# A nanobody against a lipocalin-like domain

The surface this nanobody covers is a patch of strands and loops on a lipocalin-like domain-containing protein from Pseudomonadota, where exposed hydrophobic side chains lie beside polar and charged ones. Every structure and binding outcome here is computed, and none is measured.

Target sequence: MVRQRFQPLFLSLLFSLSTLSACATSTSSTATPTADGIWDFTMSSPFGAVNAVVTLDTSGDALVGTFDLGNGRLWAIEEGVASTNEITFRIDRDGSPMVYDMSGTVNGATIVGIARAMGAEAPWSMTRKD

Starting nanobody: EVQLVESGGGLVKPGGSLRLSCAASGFTVSDYGMAWFRQAPGKEREFVSAINLDGIIFYADSVKGRFTISRDNAKNSLYLQMNSLRAEDTAVYYCAAFRMIVGGNVEFYWGQGTLVTVSS

Predicted starting complex, target first:
């Protein structure tokens, strides 16, 4: 009575043939957008300068994070999306009608982007702190 | 009480010029950021130009090289010189004073607006 001793070897050979069709490994897009981490943020806008320490985390396509402006002032990001090296999110600041629509491109230790509010645009940048 | 009163709007042909004025009362213009916004019929109010609290001047791309913002602290007034006017500049123009308050939010005070019509 043969007890599946050939199954491991046949499965190995079948796995070898399956690994020749390992084109499916291209679906594992483990290339990180690398937005995760701690960043130094700067922006000079028509309505004032913004400097913050930004913490970003991704989970699937979701981007979450905070802007720490110092002295206990925090902005949470909303509607954050990360896809490859592109990020988008909103900042809806309490007591202000002014909502920032943010878009940026991650390039290793730098993120560069545009903030839009009330028809104004301002370029911004982040540099990796961690 | 903060008040902003715009003047100098009117009808002008394409390629023409207008100078808008904004007289401020109840505050000193140099203590605030000052801006011009505009609103065309059926559109949202949009940014035109600003002098921020640091004295840095900004323009919307659509008006760069044609519009000039200035401030006269002695007259407590803001101005917008509009040259090479186009039909798409037709709007109600609003003067605004603003400051960043605690928490990084921006607080705005608005004037009543002055109508600019650019038409052949």
């Amino acid at each position: 009575m043969v007890r599946q001793r050939f199954q491991p070897l046949f499965l190995s050979l079948l796995f070898s043939l399956s690994t020749l069709s390992a084109c499916a490994t291209s679906t594992s897009s483990t290339a990180t957008p690398t937005a995760d981490g701690i960043w130094d943020f700067t922006m000079s806008s028509p309505f004032g300068a913004v400097n913050a320490v930004v913490t970003l985390d991704t989970s699937g396509d979701a981007l979450v994070g905070t802007f720490d402006l110092g002295n206990g002032r925090l902005w949470a990001i909303e509607e954050g999306v990360a896809s490859t090296n592109e990020i988008t999110f909103r900042i809806d600041r309490d007591g202000s009608p002014m909502v920032y629509d943010m878009s940026g491109t991650v390039n290793g230790a730098t993120i560069v982007g545009i903030a839009r509010a009330m028809g104004a645009e301002a370029p911004w940048s982040m540099t990796r702190k961690d | 009480e903060v008040q902003l009163v715009e003047s100098g709007g009117g009808l002008v042909k394409p390629g023409g010029s207008l100078r808008l004025s904004c007289a401020a009362s109840g505050f000193t213009v140099s203590d605030y950021g000052m801006a011009w916004f505009r609103q065309a019929p059926g559109k949202e109010r949009e940014f035109v130009s600003a002098i921020n609290l640091d004295g840095i001047i900004f323009y919307a791309d659509s008006v760069k090289g044609r519009f000039t913002i200035s401030r006269d602290n002695a007259k407590n007034s803001l101005y917008l010189q509009m040259n090479s006017l186009r039909a798409e500049d037709t709007a109600v123009y609003y003067c605004a004073a603003f400051r960043m308050i605690v928490g990084g939010n921006v607080e705005f005070y608005w004037g009543q607006g002055t109508l600019v019509t650019v038409s052949s």

Numbering runs sequentially along each chain, with no antibody scheme. Edited positions always belong to the binder, and the residues they touch belong to the target. Each round is compared with the incumbent, the best design so far.

## CDR3 and CDR2 against the target's loops

Round 1 makes two CDR3 edits: F to I at position 98, which packs against P46 and F47, and G to S at position 103, whose backbone hydrogen-bonds to W75. Which way does binding move?

Prediction: Neither way. I98 keeps only target F47 and S103 loses the hydrogen bond, but binder A50 and M100 pick up target P46 and W75, perhaps compensating.

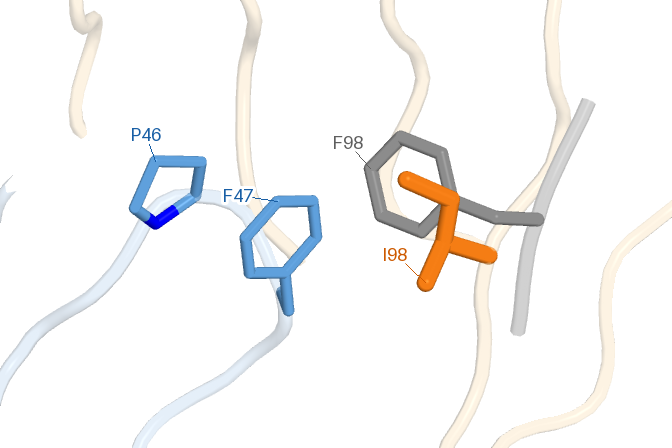
F to I at position 98, with the old side chain gray, the new one orange, and target P46 and F47 blue. Throughout, dashed lines are the polar contacts of just the one model drawn; the discussion ignores those that don't recur across predictions.

Round 2 tries F to Y at position 58, a CDR2 ring lying against S44, S45 and P46. Is this an improvement over the incumbent?

Prediction: No, it is on par. Tyrosine hydrogen-bonds to the S45 backbone but gives up S44, apparently an even trade.

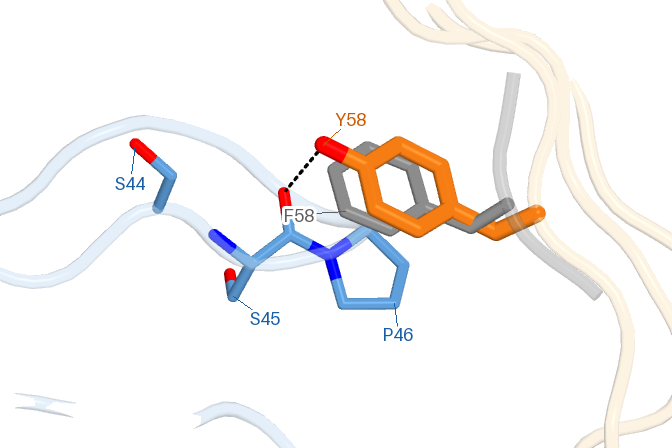
F to Y at position 58, beside target S44, S45 and P46.

Round 3 pairs F to H at position 58, that same ring, with N to V at position 105, a CDR3 contact for R93 and S96. How is the thermodynamic favourability of binding affected?

Prediction: It is unaffected, although the pose shifts. H58 retains only P46 and V105 meets W75, so new packing may offset what is lost.

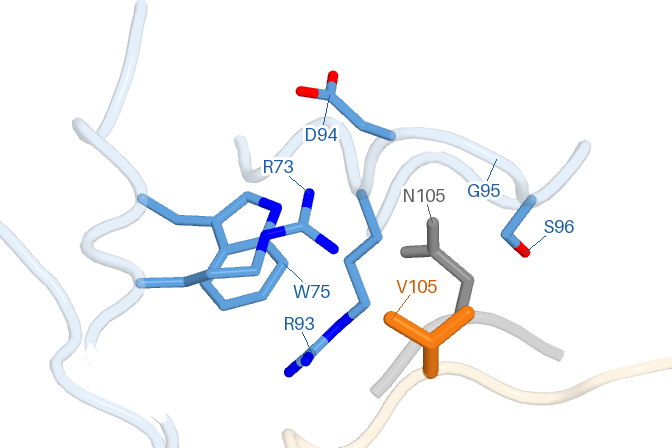
N to V at position 105, near target W75, R93 and S96.

Round 4 combines A to P at position 50 in CDR2, F to D at position 98 and M to Q at position 100 in CDR3. The alanine grazes P46, the phenylalanine covers P46 and F47, and the methionine meets G48. In which direction does binding change, if any?

Prediction: It deteriorates, and no reliable pose emerges. A charge against hydrophobic target residues could be costly, but the edits cannot be separated.

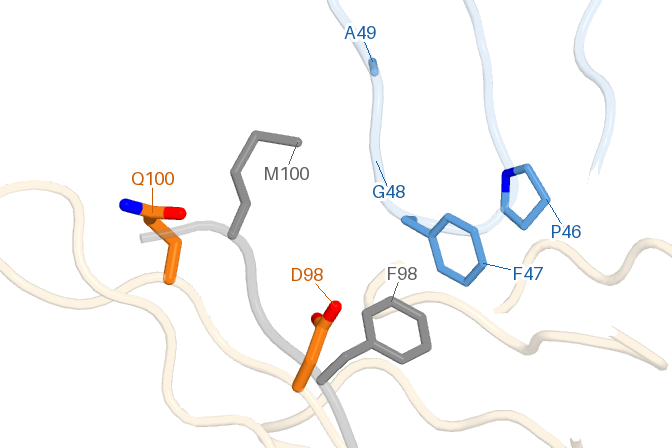
M to Q at position 100 and F to D at position 98, overlaid on the earlier pose beside target P46 to A49.

Round 5 makes G to S at position 104, a CDR3 residue that only brushes W75. Does it beat the incumbent?

Prediction: No, they are level. Serine packs against R73 and W75 and hydrogen-bonds to W75 and, through its backbone, R93. The contacts do not explain why this brings no gain.

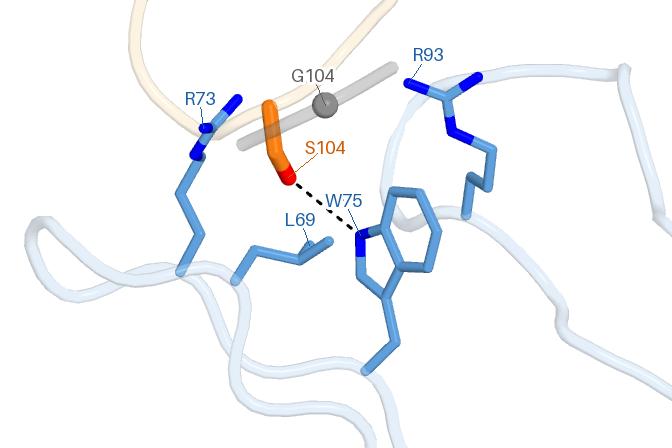
G to S at position 104, among target L69, R73, W75 and R93.

## Around binder positions 58 and 108

Round 6 tries F to L at position 58, over S44 to P46, and F to M at position 108, where CDR3 meets target F47, M98 and M118. What happens to the favourability of binding?

Prediction: It falls sharply, leaving the pose uncertain. Both replacements are hydrophobic, which suggests that shape matters too.

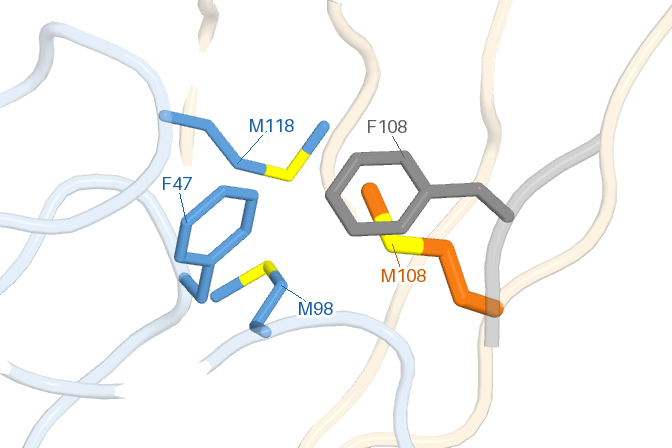
F to M at position 108, by target F47, M98 and M118.

Round 7 joins G to R at position 104, at the edge of W75, with F to Y at position 108, in that same hydrophobic cluster. Which way does binding go?

Prediction: It deteriorates greatly, with no dependable pose. Arginine may crowd the loop, or the tyrosine hydroxyl may suit its nonpolar surroundings poorly.

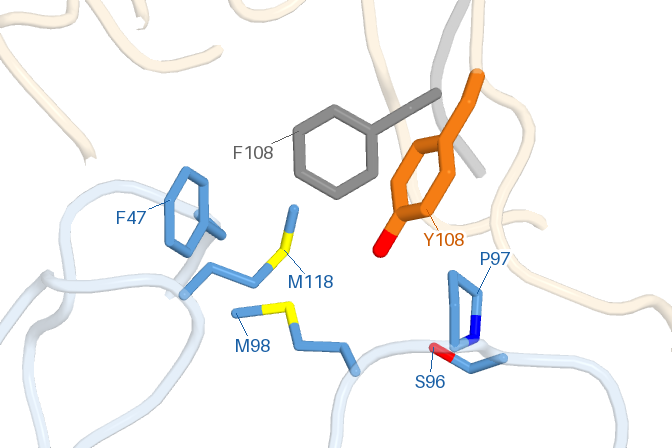
F to Y at position 108, overlaid on the earlier pose near target F47, M98 and M118.

Round 8 edits CDR2 twice: N to V at position 52, which skims S45 and P46, and F to L at position 58, which rests on both and on S44. Is this an improvement?

Prediction: No, it is a long step backward. The binder cannot be placed confidently, so contacts offer no explanation.

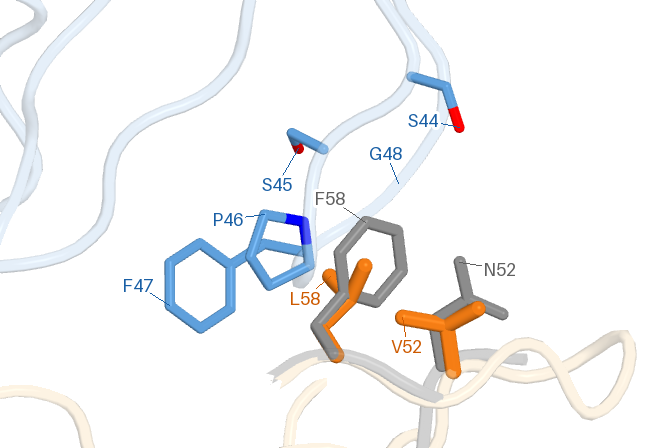
N to V at position 52 and F to L at position 58, overlaid on the earlier pose along target S44 to G48.

Round 9 takes F to H at position 58, beside S44 to P46, and F to I at position 108, against target F47, M98 and M118. How does favourability respond?

Prediction: It goes down, and the pose is unresolved. Histidine is tolerated in round 3, so suspicion falls on the branched isoleucine.

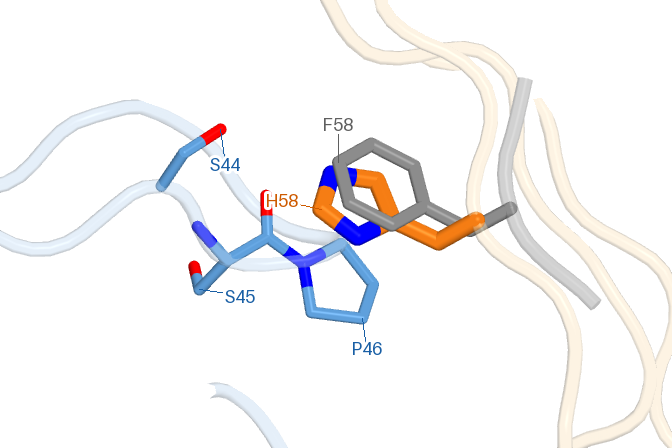
F to H at position 58, beside target S44, S45 and P46.

Round 10 makes M to Q at position 100, G to M at position 103 and F to Y at position 108. The old residues touch G48, W75 and the hydrophobic cluster, respectively. Does binding move, and which way?

Prediction: It deteriorates steeply, without a trustworthy pose. Binder Y108 is shared with round 7, making it a plausible but unproven cause.

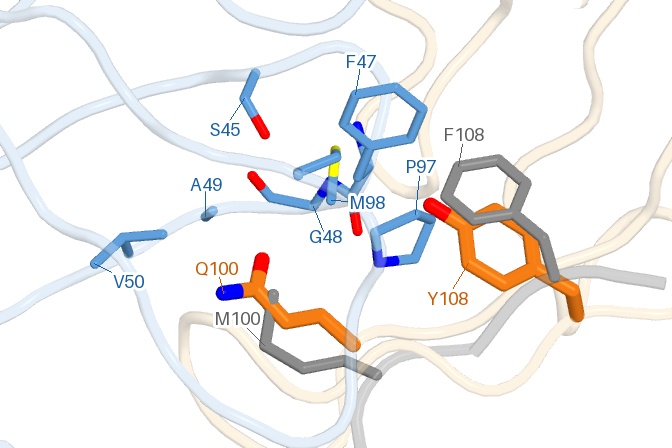
F to Y at position 108 and M to Q at position 100, near target F47, G48, P97 and M98.

Round 11 couples N to E at position 52, lightly touching S45 and P46, with F to I at position 58, packed along S44 to P46. Does this improve on the incumbent?

Prediction: No, it falls far behind. With no clear pose, the new charge and the changed shape remain equally open explanations.

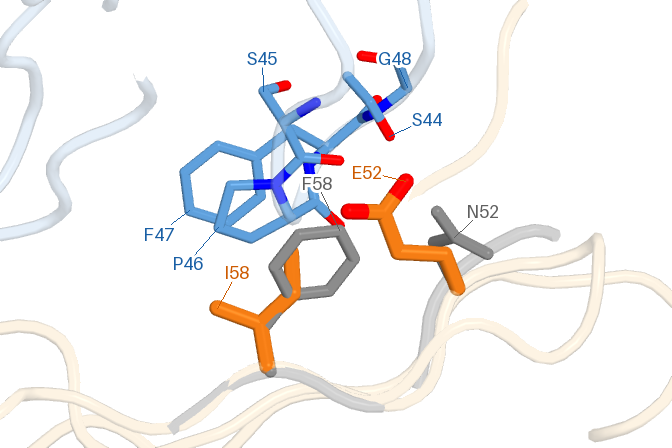
N to E at position 52 and F to I at position 58, overlaid on the earlier pose along target S44 to G48.

Round 12 offers A to I at position 50, just reaching P46, and F to L at position 58, over S44 to P46. How is thermodynamic favourability affected?

Prediction: It drops a long way, again with no settled pose. Every variant with binder L58 fares badly, hinting that leucine fits poorly, though it never appears alone.

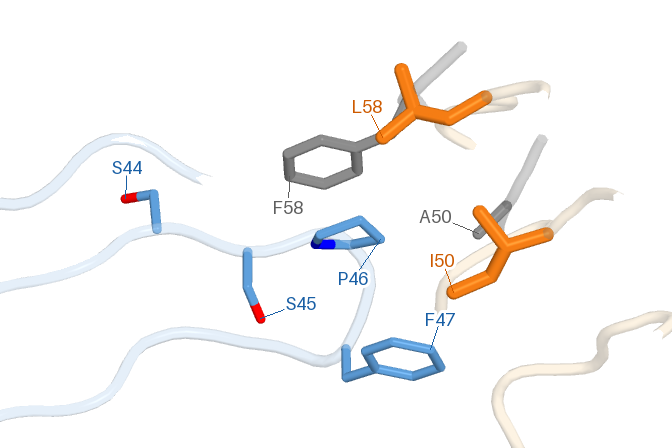
A to I at position 50 and F to L at position 58, by target S44 to F47.

## The target turn from S44 to G48

Round 13, still working from the starting design, makes F to W at position 98, which leans on target P46 and F47. What is the direction of any change in binding?

Prediction: Binding improves, and this variant becomes the incumbent. Tryptophan packs against target F47 and hydrogen-bonds to its backbone, so the indole NH, which phenylalanine lacks, probably helps. Elsewhere, framework R45 reaches target M118, and binder D61 no longer sits near the like charge of target E121.

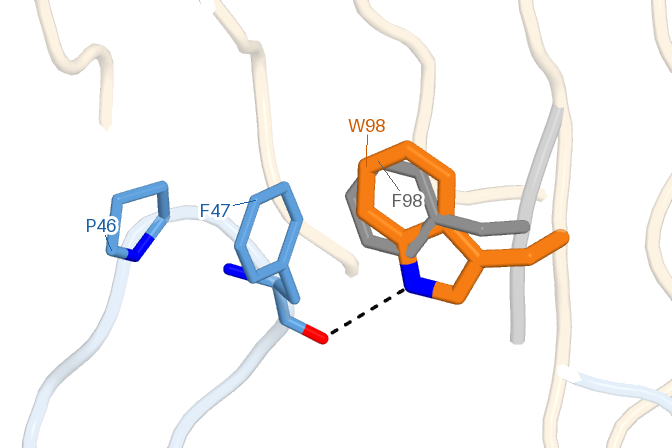
F to W at position 98 by target P46 and F47, with the old binder overlaid on the new pose.

Round 14 makes N to R at position 52, which now hydrogen-bonds to the S45 backbone and touches target F47 and G48. With it come I to T at position 101 and G to Y at position 103, both in CDR3 and in faint contact around R73. Is this an improvement?

Prediction: Yes, and all three edits carry forward. R52 keeps the S45 bond, adds one to S44 and lies along P46 and G48. T101 and Y103 make little contact, so the long arginine is the likeliest contributor, though it is not tested alone.

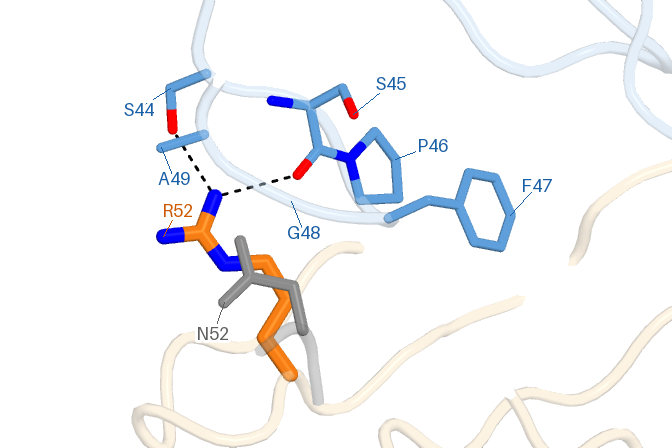
N to R at position 52, along target S44 to A49.

## CDR3 and the target's R93 loop

Round 15 tries V to Q at position 106, which rests against S96 and pairs backbone to backbone with D94. What happens to favourability?

Prediction: It goes down. Glutamine hydrogen-bonds to S96, but the D94 pairing disappears, as does the bond from binder G104 to target W75. One new side-chain bond seems a poor exchange for these backbone bonds.

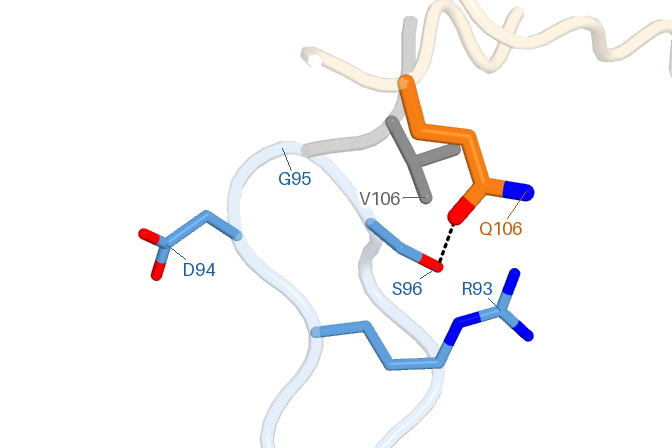
V to Q at position 106, beside target R93 to S96.

Round 16 combines F to G at position 58, now on S45 and P46, with M to D at position 100, now on W75. Which way does binding move?

Prediction: It improves, and both edits join the incumbent. D100 forms a salt bridge with target R93, while G58 makes no lasting contact. The charge pair may outweigh the lost ring, especially with binder R52 covering that turn, but neither edit is isolated.

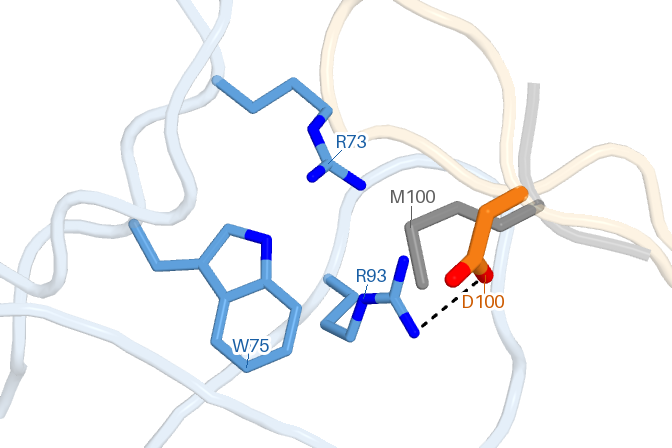
M to D at position 100, near target R73, W75 and R93.

Round 17 makes G to P at position 104, whose backbone now hydrogen-bonds to W75 and R93. Does it surpass the incumbent?

Prediction: No, it is a large step backward. Proline touches W75, but the pose shifts, losing both bonds, the salt bridge and the pairing with target D94. Serine is tolerated here in round 5, so proline's rigidity and missing backbone NH are likely causes.

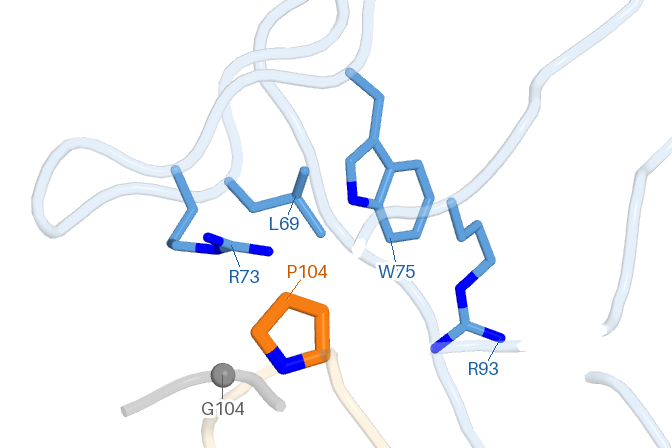
G to P at position 104 near target R73, W75 and R93, with the old binder overlaid on the new pose.

Round 18 pairs V to Y at position 106, which contacts R93, D94 and S96, with F to G at position 108, now against P97. How is the favourability of binding affected?

Prediction: It falls steeply, and no convincing pose remains. Added bulk at one site or a gap at the other could unseat CDR3.

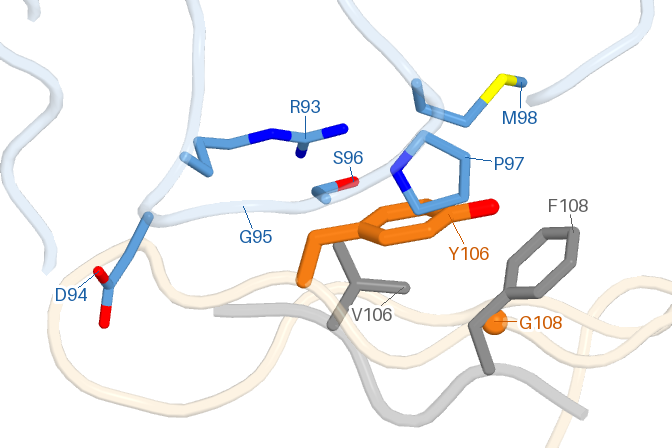
V to Y at position 106 and F to G at position 108, along target R93 to M98.

## The whole interface

The best design is the round 16 variant, carrying R52, G58, W98, D100, T101 and Y103. It is predicted to bind far better than the start, with moderate confidence in the modelled interface.

Final nanobody: EVQLVESGGGLVKPGGSLRLSCAASGFTVSDYGMAWFRQAPGKEREFVSAIRLDGIIGYADSVKGRFTISRDNAKNSLYLQMNSLRAEDTAVYYCAAWRDTVYGNVEFYWGQGTLVTVSS

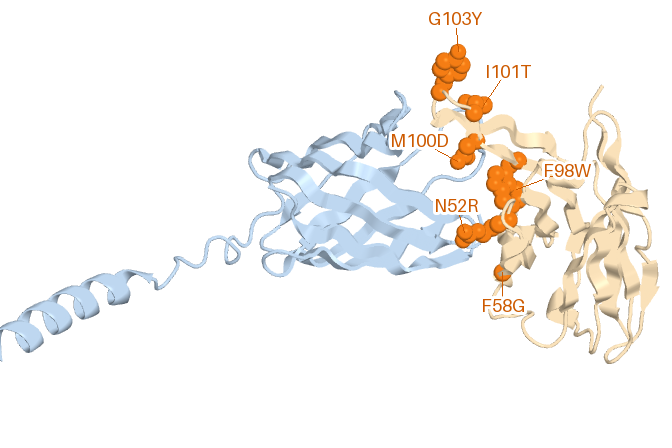
The final complex, with the target pale blue, the binder pale orange and side chains that differ from the start as orange spheres.

What does this target want? The predictions favour hydrophobic cover for target P46, F47 and M118, much of it from framework F37, F47 and W110. They also favour binder side chains that both pack and hydrogen-bond: tryptophan at 98 and, probably, arginine at 52. Facing target R93, they favour an acidic residue at 100, with glycine at 104 and valine at 106 preserving the backbone bonds.

They disfavour proline at 104 and glutamine at 106. More tentatively, since these edits always come with others, they argue for keeping phenylalanine at 108 and avoiding leucine or isoleucine at 58, even though the best design manages without a ring there.